The target is an SMI1/KNR4 family protein from Nocardia.

Target sequence: MSRESADARQDELFRLIWDAMVEAAPPDWLRLDLMYMSVGDATELTLWGAWHEPELRSLDVPEPVELALQELRSTMYKPGEGTWFAARFYLTAPRQEFVIFDFDNDPAFENPIDPSEWRRDIALYPRDPQFVQKWLRELLT

Starting binder: MSIEEELSERLEEIGLFLLEYKDGTVVVEDESGLVYIFNLKNSTSPDDVEEIVEIVREPYEEFR

Here is the predicted structure of the unmutated complex.
Amino acid sequence: MSRESADARQDELFRLIWDAMVEAAPPDWLRLDLMYMSVGDATELTLWGAWHEPELRSLDVPEPVELALQELRSTMYKPGEGTWFAARFYLTAPRQEFVIFDFDNDPAFENPIDPSEWRRDIALYPRDPQFVQKWLRELLT
Amino acid sequence: MSIEEELSERLEEIGLFLLEYKDGTVVVEDESGLVYIFNLKNSTSPDDVEEIVEIVREPYEEFR
Repeated sequence: MSRESADARQDELFRLIWDAMVEAAPPDWLRLDLMYMSVGDATELTLWGAWHEPELRSLDVPEPVELALQELRSTMYKPGEGTWFAARFYLTAPRQEFVIFDFDNDPAFENPIDPSEWRRDIALYPRDPQFVQKWLRELLT
Repeated sequence: MSIEEELSERLEEIGLFLLEYKDGTVVVEDESGLVYIFNLKNSTSPDDVEEIVEIVREPYEEFR
């Protein structure tokens, strides 16, 4: 896939994710917060919403969203530098879109994952040694 | 000084490094290596450095 086609696909994936978050939320939300972590075959994905009441509400994540996130990870891979382990998509009403990608920090899975998932992920998305943080190096040895 | 250069300097004051400013998008990185992407397309003043910094600062400080 050419770089221009990859950029266009990446834009499509972002739009799909944002639109799906809005479609999943009951009306009058003030903020939507989607969190995704992926290492090897291990994933954790949540969607939370806030309304006028202080409590956050857990929402069902639409099925296409996880597939879009998986593909986004691959499109954002930089040879020798890796791809991100965690992403967090924030929507603030009416439609301010803000996303964070974490390429370098331990994603802190709620359910601890087997070190083999880390080895699998690094085999798929290789990093030069200078892009392998100490915590990650320790997991891989 | 261009808008991009002024924006870069203002963001560095709060610990953010400007990676990209184009097509209504601002991409920054912080000292811990987190990459942030902000969409300015719905902003009322997409070339106003003061407003851009505020759009970036508020979520960055709230959710970091």

All structures and binding effects described here are predicted, not measured.

## Position 35

Binder Val35 forms a backbone hydrogen bond with target Phe101 and rests against target Phe103. What does serine in its place do?

Prediction: The candidate ranks lower than the starting binder, which remains the parent sequence. Ser35 keeps the backbone bond but loses the Phe103 contact, probably because a small, polar side chain covers an aromatic ring poorly.

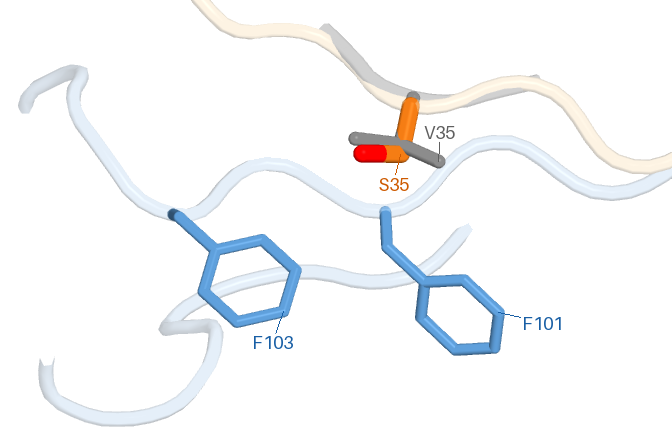
Serine (orange) in place of binder Val35 (gray), with target Phe101 and Phe103 (blue). These views use one predicted model apiece and draw its polar contacts as dashes; the discussion ignores those that don't recur across predictions.

## Positions 35 and 38

What about tyrosine in place of binder Val35, beside target Phe103, together with valine in place of Phe38, which lies against target Phe98?

Prediction: The pair is expected to reduce affinity. Tyr35 keeps the old contacts and adds packing against target Phe101, while Val38 still meets Phe98. Binder Asn42, Ile55 and Val56 also gain contacts with target Arg95, Gln96 and Phe98, respectively, so lost contacts do not explain the decline.

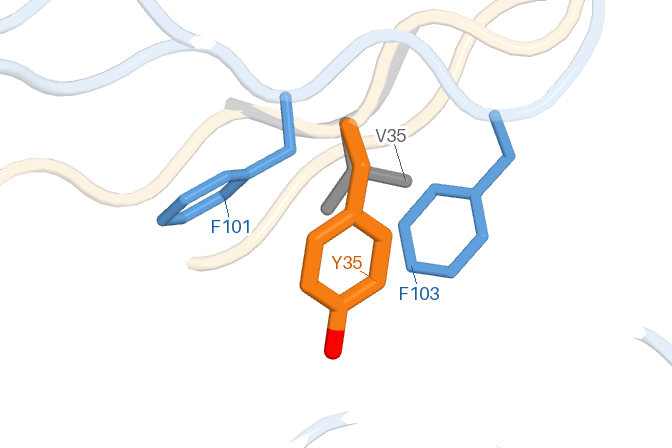
Tyrosine in place of binder Val35, with target Phe101 and Phe103.

## Positions 32 and 59

Binder Ser32, in a loop, makes a backbone hydrogen bond to target Asn105, and Pro59, in the second helix, touches target Phe98. How do asparagine in place of Ser32 and valine in place of Pro59 fare?

Prediction: This candidate ranks higher and becomes the parent sequence. Both new residues keep the same partners. Removing proline may steady the helix, but neither substitution is tested alone.

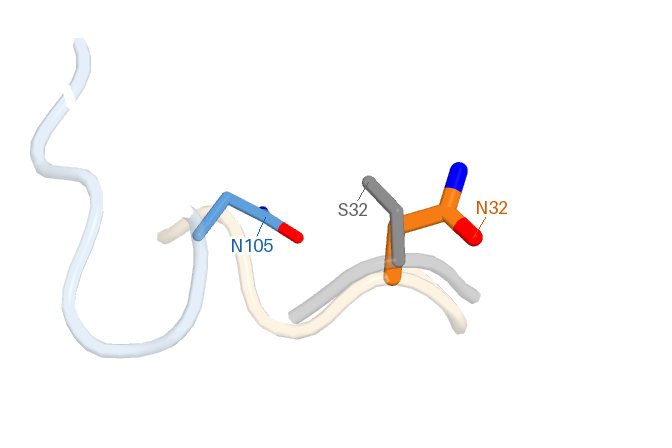
Asparagine in place of binder Ser32, with target Asn105.

## Positions 37 and 44

Binder Ile37 pairs its backbone with target Val99 and packs against Val99 and Phe101, while binder loop residue Thr44 has no lasting target contact. What follows from valine in place of Ile37 and proline in place of Thr44?

Prediction: Together they are expected to enhance affinity, and both are carried forward. Val37 keeps the same contacts, Pro44 stays off the target, and binder Tyr36 loses touch with target Phe98. The contacts do not explain the gain, though proline might stiffen the loop.

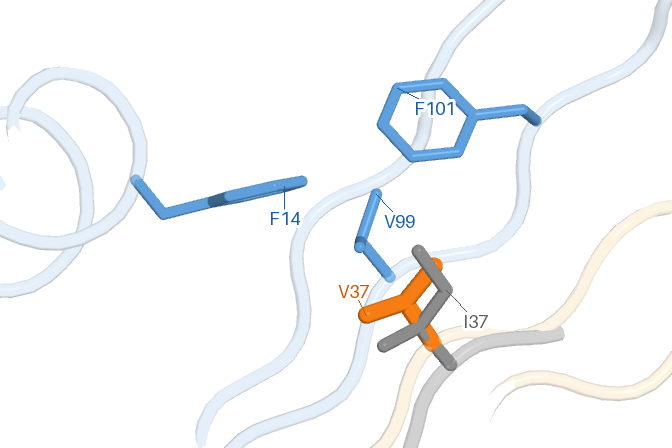
Valine in place of binder Ile37, with target Phe14, Val99 and Phe101.

## Position 42

Binder loop residue Asn42 only grazes target Arg95. Does tyrosine in its place matter?

Prediction: The substitution is predicted to be tolerated, ranking about level with the parent sequence, which is retained. Tyr42 lies against Arg95, but this contact seems to add little.

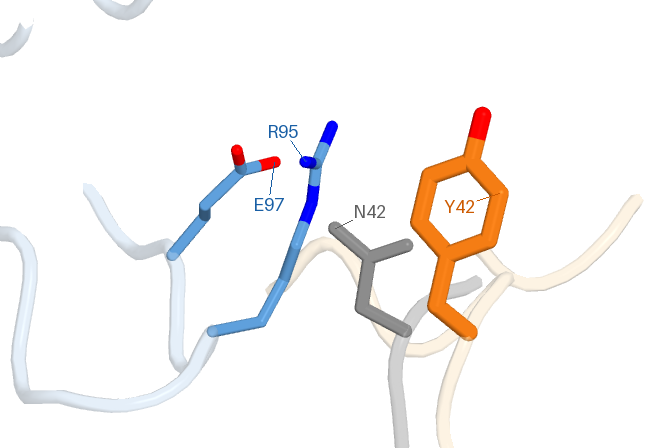
Tyrosine in place of binder Asn42, with target Arg95 and Glu97.

## Position 62

From the binder's second helix, Glu62 forms a salt bridge with target Arg31. What happens with leucine in its place?

Prediction: Leucine is predicted to be damaging. It only brushes target Tyr90 and has no charge to pair with arginine, so the missing salt bridge is the likely cost.

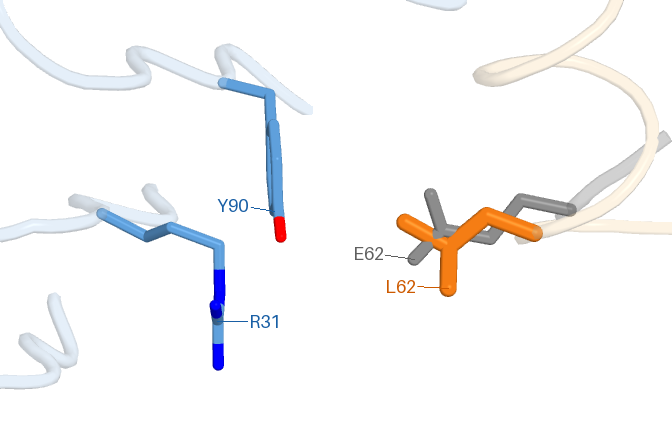
Leucine in place of binder Glu62, with target Arg31 and Tyr90.

## Positions 42 and 55

Binder Asn42 and helix residue Ile55 make glancing contact with target Arg95 and Gln96, respectively. What comes of valine in place of Asn42 and leucine in place of Ile55?

Prediction: The candidate ranks lower. Val42 has no persistent target contact, and Leu55 still just reaches Gln96. Such small interface changes leave the cause unclear.

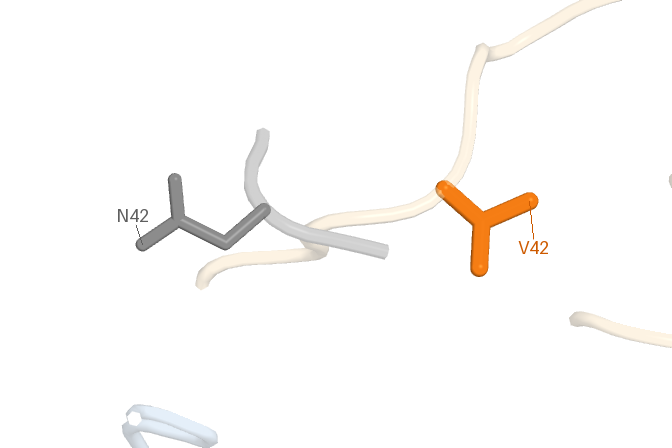
Valine in place of binder Asn42, with the parent binder overlaid on the new pose.

## Positions 32 and 34

Binder Asn32 has a backbone hydrogen bond to target Asn105, and binder Leu34 sits against target Ile100 and Asp102. How does leucine in place of Asn32 combine with histidine in place of Leu34?

Prediction: Reduced affinity is expected, although both positions keep their partners. The more polar histidine may suit Ile100 less well, but Leu32 could also be responsible.

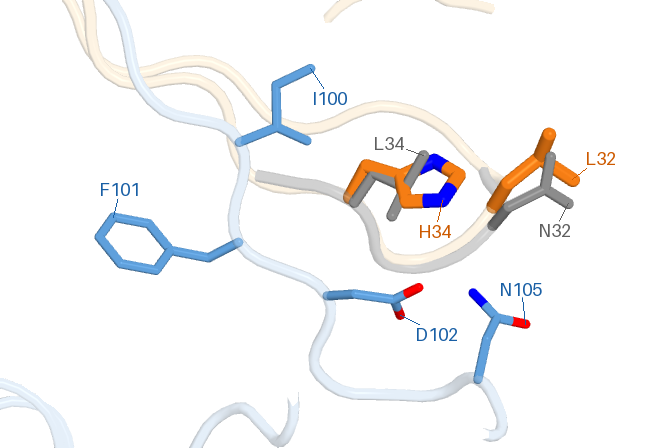
Histidine in place of binder Leu34 and leucine in place of Asn32, with target Ile100, Phe101, Asp102 and Asn105.

## Positions 34 and 59

What if the binder has lysine in place of Leu34, which contacts target Ile100 and Asp102, and phenylalanine in place of Val59, which contacts target Phe98?

Prediction: This combination ranks below the parent sequence. Lys34 keeps the same neighbors without forming a salt bridge to Asp102, and Phe59 reaches target Tyr90 as well as Phe98. Either a charge beside Ile100 or extra bulk on the helix may be unfavorable.

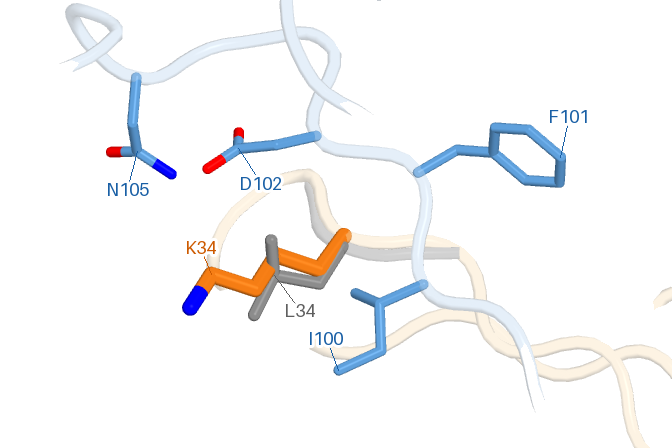
Lysine in place of binder Leu34, with target Ile100, Phe101, Asp102 and Asn105.

## Positions 36 and 38

In the binder's third strand, Tyr36 covers target Ile100 and Phe38 covers target Phe98. What is the effect of glutamine in place of Tyr36 and histidine in place of Phe38?

Prediction: The pair is predicted to be severely damaging, and the binder shifts. Gln36 now pairs its backbone with target Phe101 and touches Phe103, while His38 pairs with target Val99 and touches Val99 and Phe101. Those roles belong to positions 35 and 37 in the parent sequence, suggesting that the strand slips without its large hydrophobic rings. Binder Leu34 also loses its packing, and binder Asp30 nears the like-charged target Asp102.

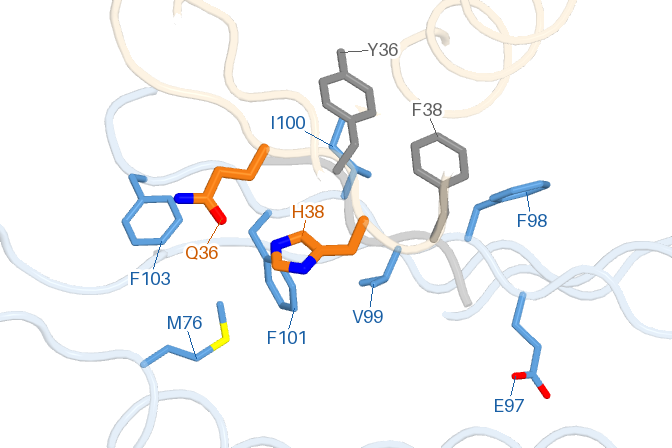
Histidine in place of binder Phe38 and glutamine in place of Tyr36, with target residues including Phe98, Val99, Ile100, Phe101 and Phe103.

## Positions 32 and 63

Binder Asn32 hydrogen-bonds to target Asn105, and binder Phe63 nestles against target Tyr90, Phe98 and Ile100. Where does a candidate with leucine in place of Asn32 and tryptophan in place of Phe63 rank?

Prediction: It ranks lower. Leu32 preserves the backbone bond, and Trp63 adds target Arg88 to the existing contacts. The larger ring may fit less comfortably, though its effect cannot be separated from leucine's.

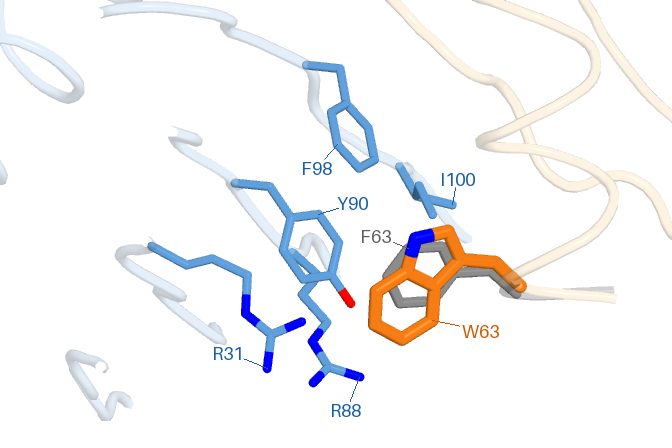
Tryptophan in place of binder Phe63, with target Arg31, Arg88, Tyr90, Phe98 and Ile100.

## Positions 39 and 59

Binder Asn39 holds target Glu97 through backbone and side-chain hydrogen bonds, and binder Val59 touches target Phe98. What do arginine in place of Asn39 and tryptophan in place of Val59 do?

Prediction: They are expected to reduce affinity sharply. Arg39 abandons Glu97 for a salt bridge with target Asp11 and contact with Phe14, while Trp59 meets target Gln96 and Phe98. Binder Tyr36 regains Phe98, but the bridge from binder Glu62 to target Arg31 breaks. The lost polar links probably outweigh the additions.

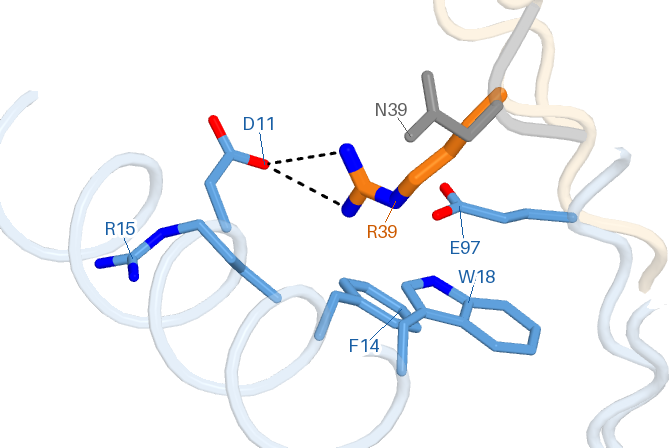
Arginine in place of binder Asn39, with target Asp11, Phe14, Arg15, Trp18 and Glu97.

## Position 39

How does histidine fare in place of binder Asn39, the hydrogen-bonding partner of target Glu97?

Prediction: Histidine is predicted to be damaging. It keeps the backbone pairing, touches target Phe14 and hydrogen-bonds to target Trp18, but loses the side-chain bond to Glu97. The compact amide of asparagine seems better placed to reach that carboxylate.

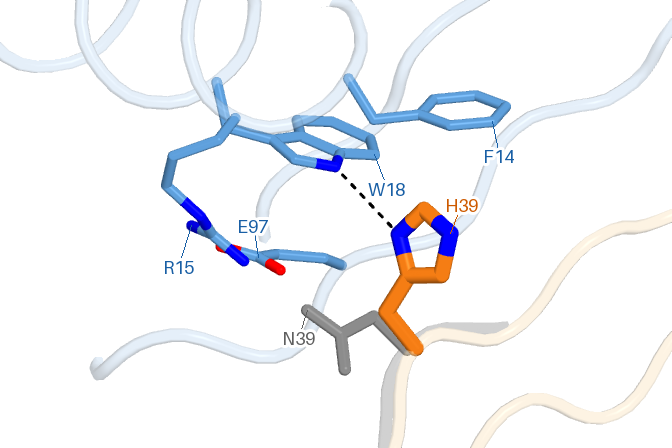
Histidine in place of binder Asn39, with target Phe14, Arg15, Trp18 and Glu97.

## Position 35 again

What about isoleucine in place of binder Val35, which pairs with target Phe101 and leans on Phe103?

Prediction: The ranking is essentially unchanged, and the parent sequence keeps valine. Ile35 makes the same contacts, probably because it is also a hydrophobic, beta-branched residue suited to a strand.

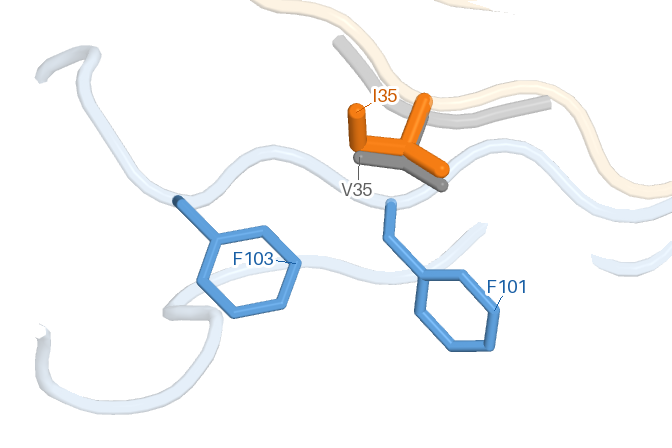
Isoleucine in place of binder Val35, with target Phe101 and Phe103.

## Positions 42 and 63

Binder Asn42 skims target Arg95, while binder Phe63 contacts target Tyr90, Phe98 and Ile100. What results from glycine in place of Asn42 and tryptophan in place of Phe63?

Prediction: The candidate ranks far lower. Gly42 has no stable target contact, and Trp63 again adds target Arg88. A looser loop could compound an oversized ring, but the contacts alone do not account for so large a drop.

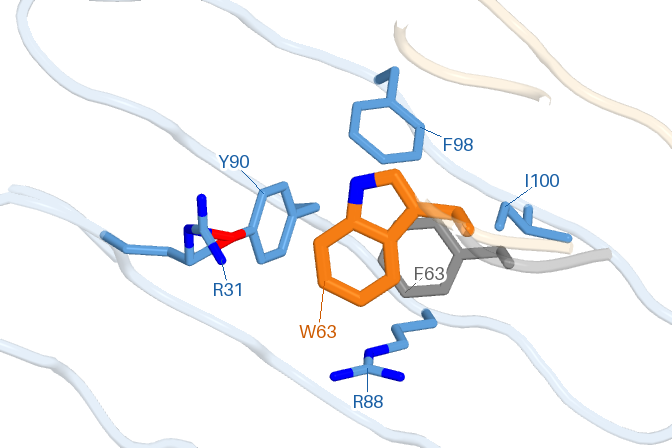
Tryptophan in place of binder Phe63, with target Arg31, Arg88, Tyr90, Phe98 and Ile100.

## Position 17

Phe17, in the binder's first strand, has no sustained contact with the target. What does glutamate in its place do?

Prediction: The substitution is predicted to be advantageous and joins the parent sequence. Glu17 does not engage the target either, so the benefit may be indirect, perhaps through the binder's fold or surface charge.

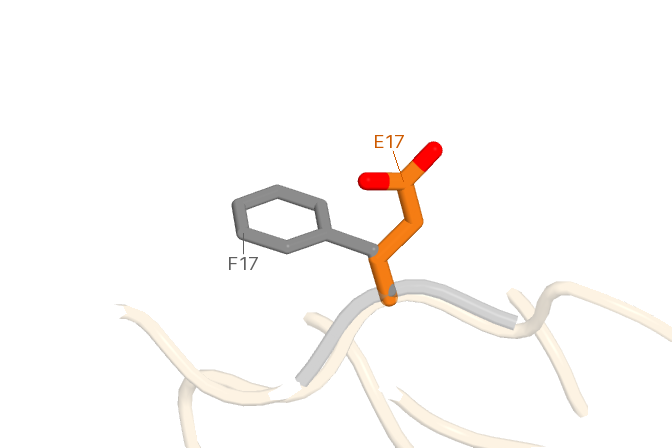
Glutamate in place of binder Phe17, with no target residue near enough to show.

## Positions 34 and 36

Binder Leu34 and Tyr36 both touch target Ile100, and Leu34 also meets target Asp102. How do proline in place of Leu34 and phenylalanine in place of Tyr36 fare?

Prediction: A large loss of affinity is expected, and the binder moves on the target. Phe36 stays on Ile100, but Pro34 only grazes the surface. Binder Asn39 trades target Glu97 and Trp18 for a backbone bond to Gln96, and binder Ile52 meets target Gln96 and Phe98. Proline plausibly distorts the strand, although the lost tyrosine hydroxyl may also matter.

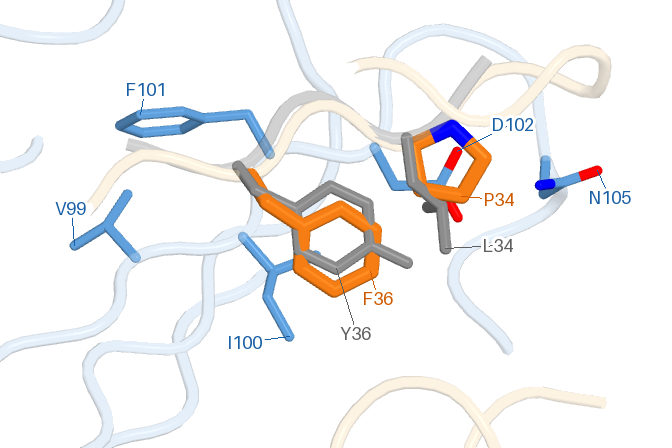
Proline in place of binder Leu34 and phenylalanine in place of Tyr36, with target Val99, Ile100, Phe101, Asp102 and Asn105.

## Overall result

The best design ranks far above the starting binder. It carries glutamate in place of Phe17, asparagine in place of Ser32, proline in place of Thr44, and valine in place of both Ile37 and Pro59.

Final binder: MSIEEELSERLEEIGLELLEYKDGTVVVEDENGLVYVFNLKNSPSPDDVEEIVEIVREVYEEFR

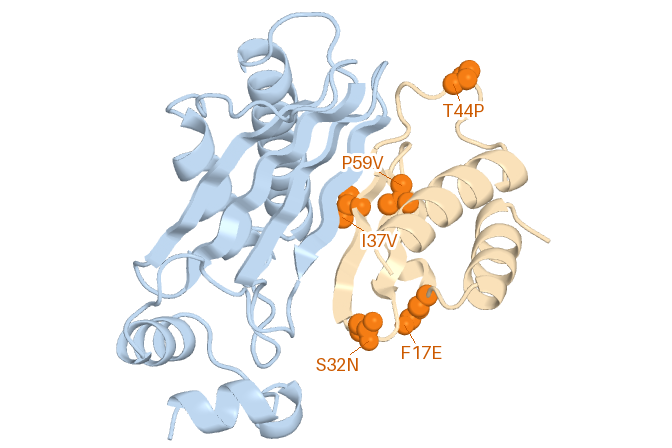
The final complex, with the target pale blue, the binder pale orange and the substituted side chains as orange spheres.

## What does this target want from a binder?

The predictions favor a strand whose positions 35, 37 and 39 pair backbones with target Phe101, Val99 and Glu97. Valine or isoleucine suits 35, valine serves at 37, and asparagine at 39 adds a side-chain bond to Glu97. On the strand's other face, they favor leucine at 34 and large aromatic rings at 36 and 38, covering target Ile100 and Phe98.

From the helix, the favored set is valine at 59 against target Phe98, glutamate at 62 opposite target Arg31, and phenylalanine at 63 against target Tyr90, Phe98 and Ile100. Binder loop residue Asn32 supplies a backbone bond to target Asn105.

Single substitutions argue against serine at 35, histidine at 39 and leucine at 62. Paired ones argue less directly against proline or polar residues at 34, polar replacements at 36 and 38, and bulkier rings at 59 and 63. Overall, the predictions favor preserving the strand pairing, hydrophobic cover and salt bridge over simply adding contacts.